# Side-chain swaps in a minibinder against a Ras-associating domain-containing protein

The site on this Ras-associating domain-containing protein poses a mixed chemical problem. Nonpolar helical side chains lie beside loops rich in both positive and negative charge, so a binder must cover greasy surface while satisfying polar groups that otherwise face water.

Target sequence: MSVDEVIKSTLDDNGLEHRQEGPGRFFVTLPGSKKLQTNCWLVVAEHALVVEAFVCRQPDEAHEEVYRYLLRRNAKLYGVHYTLDANGDVYLVGRIGLHAVTSEELDRVLGQVLEAADGDFNTLLELGFATAIRREWGWRESRGESLANLQPFRQLVEREGPLEPLHDKP

Starting minibinder, 79 residues: MFLFFLENKEKLKEVVRQIAEEYSDDPIEVLDKLYKDVFIAFFSREEIAEIFRELGLPVTLEDVSRASKKYRKEVFGEE

The two are predicted to dock like this:
Amino acid sequence: MSVDEVIKSTLDDNGLEHRQEGPGRFFVTLPGSKKLQTNCWLVVAEHALVVEAFVCRQPDEAHEEVYRYLLRRNAKLYGVHYTLDANGDVYLVGRIGLHAVTSEELDRVLGQVLEAADGDFNTLLELGFATAIRREWGWRESRGESLANLQPFRQLVEREGPLEPLHDKP
Amino acid sequence: MFLFFLENKEKLKEVVRQIAEEYSDDPIEVLDKLYKDVFIAFFSREEIAEIFRELGLPVTLEDVSRASKKYRKEVFGEE
Repeated sequence: MSVDEVIKSTLDDNGLEHRQEGPGRFFVTLPGSKKLQTNCWLVVAEHALVVEAFVCRQPDEAHEEVYRYLLRRNAKLYGVHYTLDANGDVYLVGRIGLHAVTSEELDRVLGQVLEAADGDFNTLLELGFATAIRREWGWRESRGESLANLQPFRQLVEREGPLEPLHDKP
Repeated sequence: MFLFFLENKEKLKEVVRQIAEEYSDDPIEVLDKLYKDVFIAFFSREEIAEIFRELGLPVTLEDVSRASKKYRKEVFGEE
């Protein structure tokens, strides 16, 4: 089986939402419980299958604390690692040598991408986007909007307090 | 304004459409308003540009980066 056939059959067998955008180019959406969607590119290059998943934009704040956390996480990840792109955006990246692209190996690497992106989601938000969360909480409280999907950050907001929204449009 | 925190692509597309209808038909003004009003940290620059293109409001990746930098300067005083 070609590398493309191995990739497609693995994604199909795992029921993963995906599309192929030409030979050797697959866009995969991994479903999570906290980070609901993690988008991942799988790209066949000269010697390896390149795995690249967007995690979040450049942190708003607490950069040293965020990057220290990411470095510690890298030591425990299989086949991928956190890194920054030229804009400071956070990605999980990895390479699987073409000779090693099997359904089992791809499944293991994609599982690690999902476990990391979803599992680290709340920590990354609390460290690097605390101000944005506190503003959103304050805005929702002021309007009587639901706080349901912000409950994981309740202790952060109780500790630090809500913030005033930025210049309010309504 | 960060109403769609943790939301999916289709929800963000609806928010962008609403901004374009209610605030401005200028793609750059819509983009600036989006950064100001909505928490979009979990959408890549490519996804934002794709959403805008689909709505007939094309912006480049450079436009998205400038909007991000403008927001960060305004909110955090970054250069």

All structures are modelled, and every effect on binding comes from calculation rather than measurement. Each variant is built on the baseline, the best design so far, and compared with it. All swaps are in the binder.

## Leucine 6 to valine and aspartate 37 to tyrosine

The predicted effect of this pair is neutral, and the baseline stands. In the binder's second helix, Asp37 rests against target Lys169, whereas Tyr37 also reaches Leu166 and Pro170 and hydrogen-bonds to Asp168. Binder position 6 loses only glancing contacts, so the lack of a gain is unexplained.

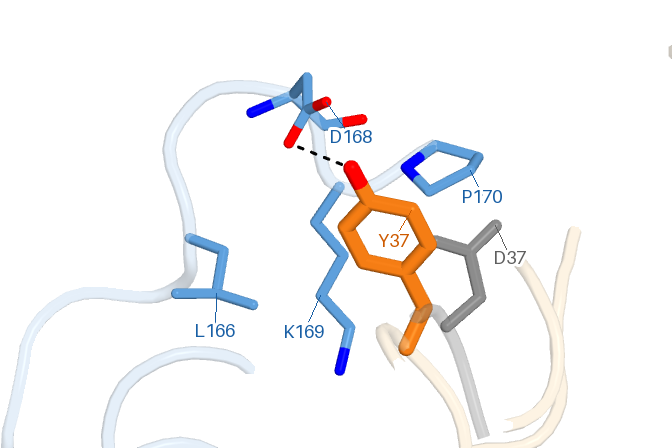
Aspartate 37 (gray) to tyrosine (orange), with target Leu166, Asp168, Lys169 and Pro170 in blue. These views use one predicted model apiece and draw its polar contacts as dashes; only those that persist from model to model count as bonds in the text.

## Phenylalanine 39 to arginine and glutamate 78 to methionine

These swaps have a negative predicted effect. The binder's loop residue Phe39 lies against target Leu125, Phe129 and Ala132, while arginine finds no lasting partner, probably because its charge suits this nonpolar patch poorly. Binder Met78 gains contact with target His63, but neither swap is kept.

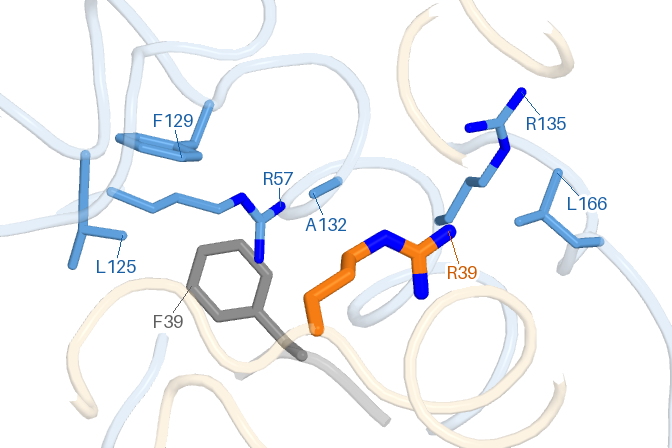
Phenylalanine 39 to arginine, with target Leu125, Phe129 and Ala132.

## Glutamate 7 to glutamine and glutamate 78 to threonine

The predicted effect is positive, and both swaps enter the baseline. Binder Glu7 has no stable contact, but Gln7 hydrogen-bonds to the backbone of target Lys34 and Leu36 and lies against Lys35 and Leu36. An amide can donate hydrogen bonds where a carboxylate cannot, which may help, although the swaps are not separated. Binder Thr78 only grazes target Asp60.

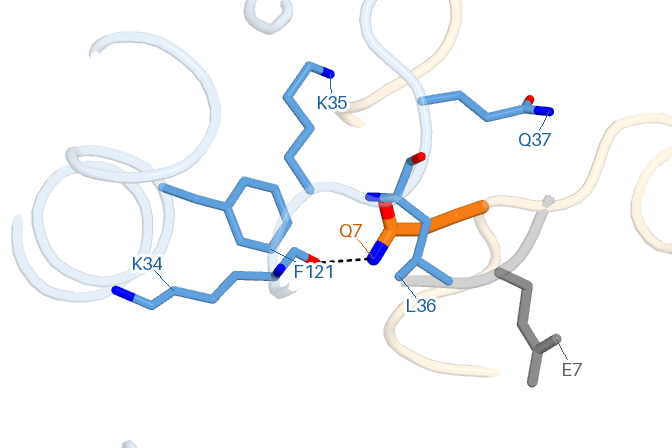
Glutamate 7 to glutamine, with target Lys34, Lys35 and Leu36.

## Phenylalanine 2 to glutamine and glutamate 46 to methionine

This variant is neutral in prediction and is set aside. Binder Phe2 and Glu46 merely brush target Glu136 and Tyr91, respectively, and their replacements make no lasting contact, so little appears to be at stake.

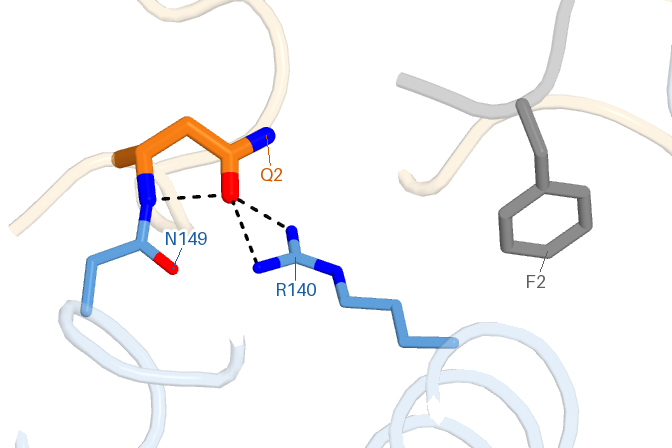
Phenylalanine 2 to glutamine, with target Arg140 and Asn149 and the old binder overlaid on the new pose.

## Lysine 36 to glutamine and alanine 41 to aspartate

Here the predicted effect is strongly negative. Binder Ala41 forms a backbone-to-backbone hydrogen bond with target Arg57 and sits against Phe129. Aspartate loses both interactions, plausibly because a carboxylate is costly to bury beside nonpolar residues. Binder Gln36 picks up target His167, but the baseline stays.

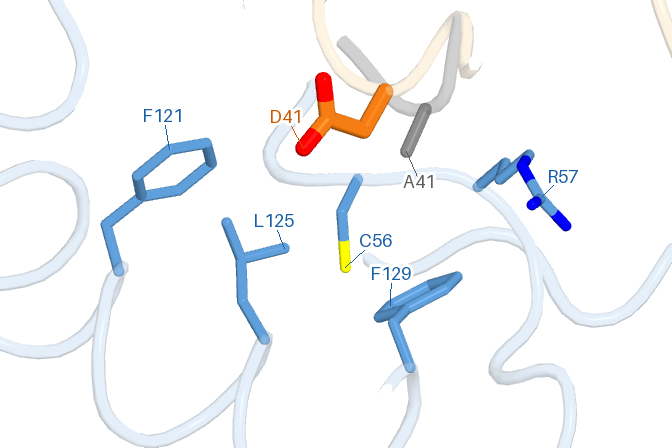
Alanine 41 to aspartate, with target Arg57, Phe121, Leu125 and Phe129.

## Isoleucine 40 to serine and serine 68 to lysine

A strongly negative predicted effect rules out this pair. Both add hydrogen bonds: binder Ser40 to target Arg57, and binder Lys68 to target Gln58 and the Asn87 backbone. However, binder Phe39 comes away from target Leu125 and Phe129, suggesting that the new polar contacts cannot repay lost nonpolar packing.

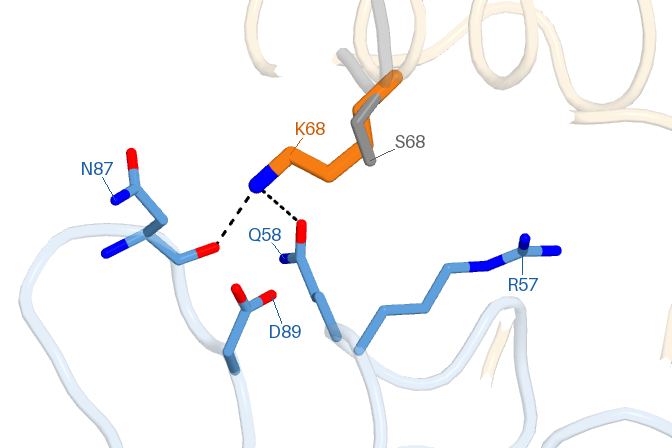
Serine 68 to lysine, with target Arg57, Gln58, Asn87 and Asp89.

## Leucine 3 to glycine, phenylalanine 39 to leucine, alanine 41 to glutamate and phenylalanine 42 to lysine

The predicted effect is strongly negative, and the binder cannot be placed reliably. In the baseline, binder positions 39, 41 and 42 together cover target Phe121, Leu125 and Phe129. Introducing charges there may be disruptive, though no single swap can be blamed.

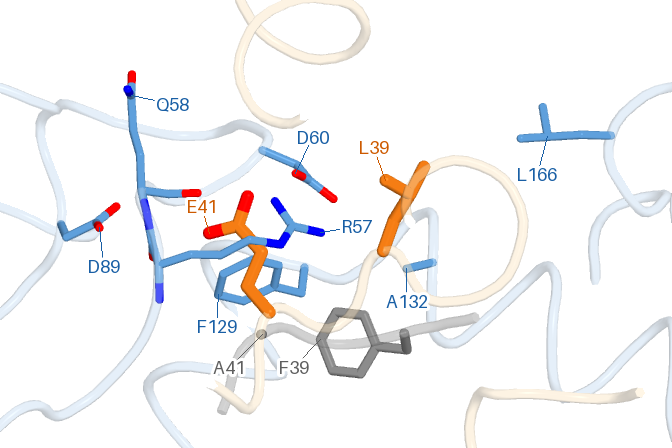
Phenylalanine 39 to leucine and alanine 41 to glutamate, overlaid on the earlier pose, with target Arg57, Phe129 and Ala132.

## Aspartate 37 to tyrosine, phenylalanine 42 to alanine, arginine 72 to leucine and threonine 78 to glutamine

Together these have a positive predicted effect, and all four are carried forward. Binder Tyr37 turns a glancing contact into packing against target Asp168 and Lys169 and a hydrogen bond to the His167 backbone. Binder Leu72 removes a positive charge near target Arg57 and lies against Gln58 and Asp60, possibly easing repulsion. Binder Gln78 bonds to the target's Asp60 backbone, while binder Ala42 keeps target Phe121 but gives up Leu125. Tyr37 also appears in an earlier neutral variant, and credit belongs to the combination.

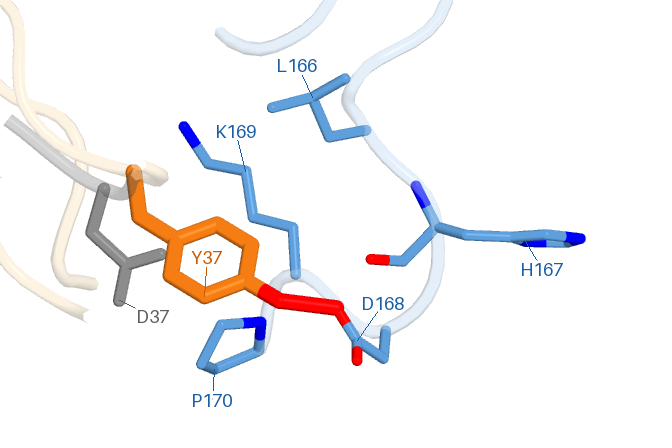
Aspartate 37 to tyrosine, with target His167, Asp168 and Lys169.

## Phenylalanine 39 to valine, alanine 41 to tyrosine, serine 44 to leucine and tyrosine 71 to lysine

Against the new baseline, the predicted effect is strongly negative, and no trustworthy pose emerges. Valine may be too short for the target patch around Phe129, and tyrosine too bulky beside target Arg57. The other swaps alter residues that touch target Phe54 and Asp60, so the cause remains uncertain.

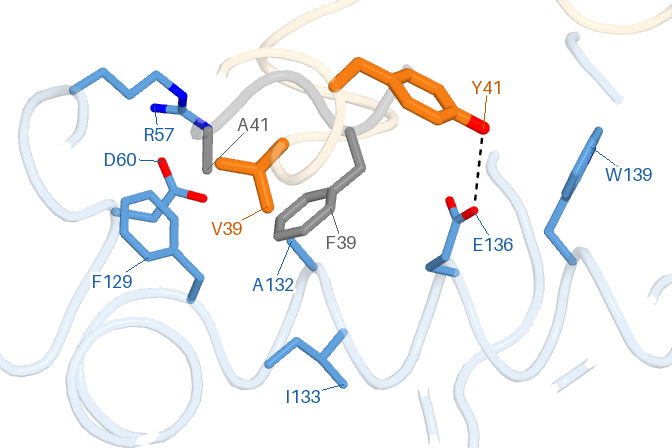
Phenylalanine 39 to valine and alanine 41 to tyrosine, with target Arg57, Phe129, Ala132 and Ile133.

## Isoleucine 40 to phenylalanine, tyrosine 71 to phenylalanine, phenylalanine 76 to leucine and glutamine 78 to tyrosine

This set is strongly negative in prediction. Without a hydroxyl, binder Phe71 loses the hydrogen bond to target Asp60. Binder Tyr78 trades a bond to that residue's backbone for packing against target Glu61 and His63, and binder Leu76 no longer reaches target Glu61 or Thr131. Binder position 40 still touches target Arg57. A looser hold around Asp60 is a plausible explanation.

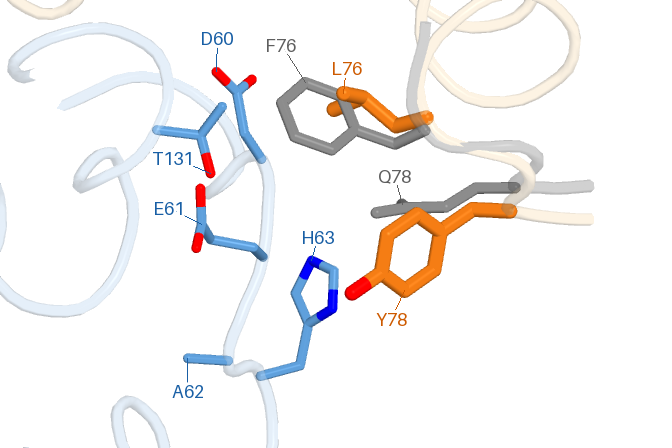
Glutamine 78 to tyrosine and phenylalanine 76 to leucine, with target Asp60, Glu61, His63 and Thr131.

## Phenylalanine 2 to asparagine, phenylalanine 5 to tryptophan, phenylalanine 43 to leucine and leucine 72 to proline

The predicted effect is strongly negative, and the pose shifts. Proline may distort the binder's fourth helix, where position 72 loses target Gln58 and Asp60, and neighbouring Tyr71 also releases Asp60. Binder Asn2 hydrogen-bonds to target Asn149, but binder position 5 loses contact with it. Binder position 43 stays peripheral.

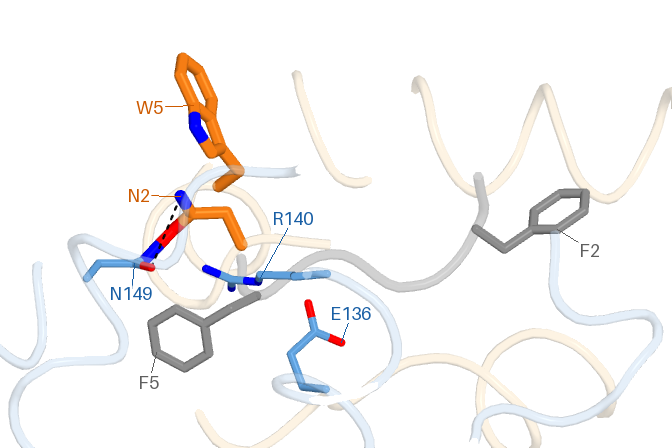
Phenylalanine 2 to asparagine and phenylalanine 5 to tryptophan, with target Glu136, Arg140 and Asn149 and the old binder overlaid on the new pose.

## Methionine 1 to glycine, leucine 3 to tyrosine, phenylalanine 4 to tyrosine and leucine 72 to arginine

A neutral predicted effect leaves the baseline in place. Binder Tyr3 gains target Arg140, while binder positions 1 and 4 remain largely unengaged. Binder Arg72 hydrogen-bonds to target Gln58 but gives up Asp60. Its return without a net penalty suggests that leucine is not essential there.

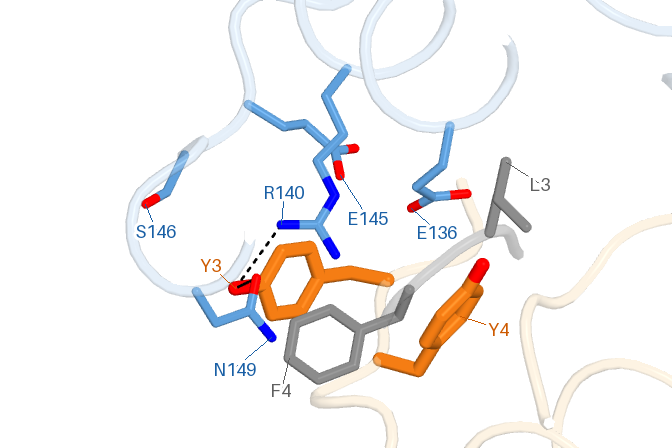
Leucine 3 and phenylalanine 4 to tyrosine, with target Glu136, Arg140 and Asn149 and the old binder overlaid on the new pose.

## Tyrosine 23 to phenylalanine, serine 65 to threonine, tyrosine 71 to lysine and phenylalanine 76 to glutamine

For this variant the predicted effect is strongly negative. Binder Phe23 loses target Pro170, and binder Thr65 lacks serine's hydrogen bond to target Asn87. Binder Lys71 only skims target Asp60 despite their opposite charges, and binder Gln76 disengages. Flexible polar side chains seem to be poor substitutes for these two rings.

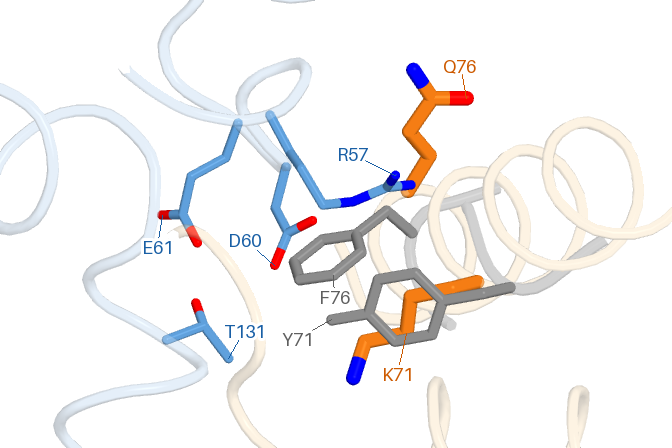
Phenylalanine 76 to glutamine and tyrosine 71 to lysine, with target Asp60, Glu61 and Thr131.

## Tyrosine 37 to histidine, alanine 41 to aspartate, phenylalanine 43 to valine and phenylalanine 76 to tyrosine

The predicted effect is negative. Binder His37 keeps only its packing against target Lys169, while binder Tyr76 gains a hydrogen bond to target Asp60 but loses Glu61. This time binder Asp41 retains the backbone bond to target Arg57, yet its charge sits against Leu125 and Phe129, probably at a cost. Binder position 43 remains marginal.

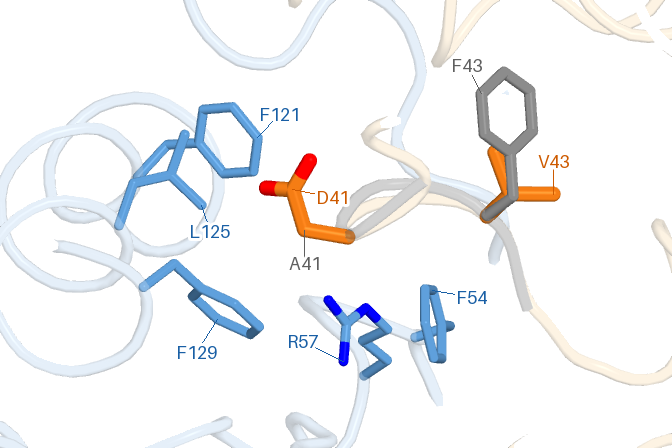
Alanine 41 to aspartate and phenylalanine 43 to valine, with target Phe54, Arg57, Leu125 and Phe129.

## Lysine 36 to tryptophan, arginine 45 to histidine, phenylalanine 76 to histidine and glutamine 78 to lysine

These swaps yield a negative predicted effect. In the binder's third helix, His45 replaces the salt bridge to target Asp89 with hydrogen bonds. Binder positions 76 and 78 both lose target Asp60, and binder Tyr71 no longer bonds to it. These losses apparently outweigh the added contact between binder Trp36 and target Lys169.

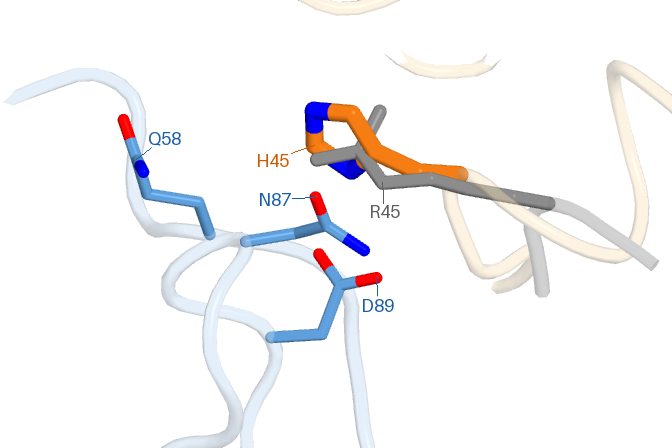
Arginine 45 to histidine, with target Gln58, Asn87 and Asp89.

## The resulting design and what the target favors

The best design carries glutamate 7 to glutamine, aspartate 37 to tyrosine, phenylalanine 42 to alanine, arginine 72 to leucine and glutamate 78 to glutamine, the last by way of threonine. Its predicted binding is far better than that of the start, and its interface is modelled with confidence.

Final sequence: MFLFFLQNKEKLKEVVRQIAEEYSDDPIEVLDKLYKYVFIAAFSREEIAEIFRELGLPVTLEDVSRASKKYLKEVFGQE

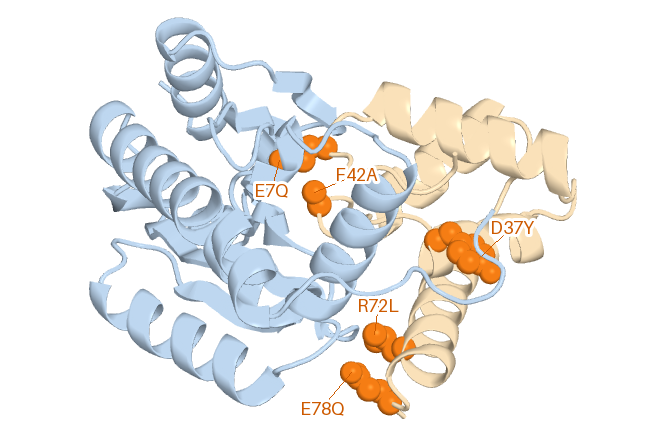
The final complex, with the target pale blue, the binder pale orange and side chains that differ from the start as orange spheres.

Because every variant combines swaps, preferences at single positions are inferences. The predictions favor a nonpolar binder loop, with aromatic Phe39 covering target Leu125, Phe129, Ala132 and Ile133, and small Ala41 pairing its backbone with target Arg57. Alanine can suffice at binder position 42.

Around target Asp60, they favor the binder's hydroxyl-bearing Tyr71, the ring of Phe76 and the amide of Gln78, with leucine or arginine at position 72. Elsewhere, binder Gln7 and Tyr37 supply hydrogen bonds to the target's loop backbones, and binder Arg45 pairs with target Asp89.

The predictions disfavor variants with a charged or smaller residue at binder position 39, charge or bulk at 41, proline in the fourth helix, or replacements for Tyr71 and Phe76. They also weigh against adding hydrogen bonds at the expense of nonpolar packing.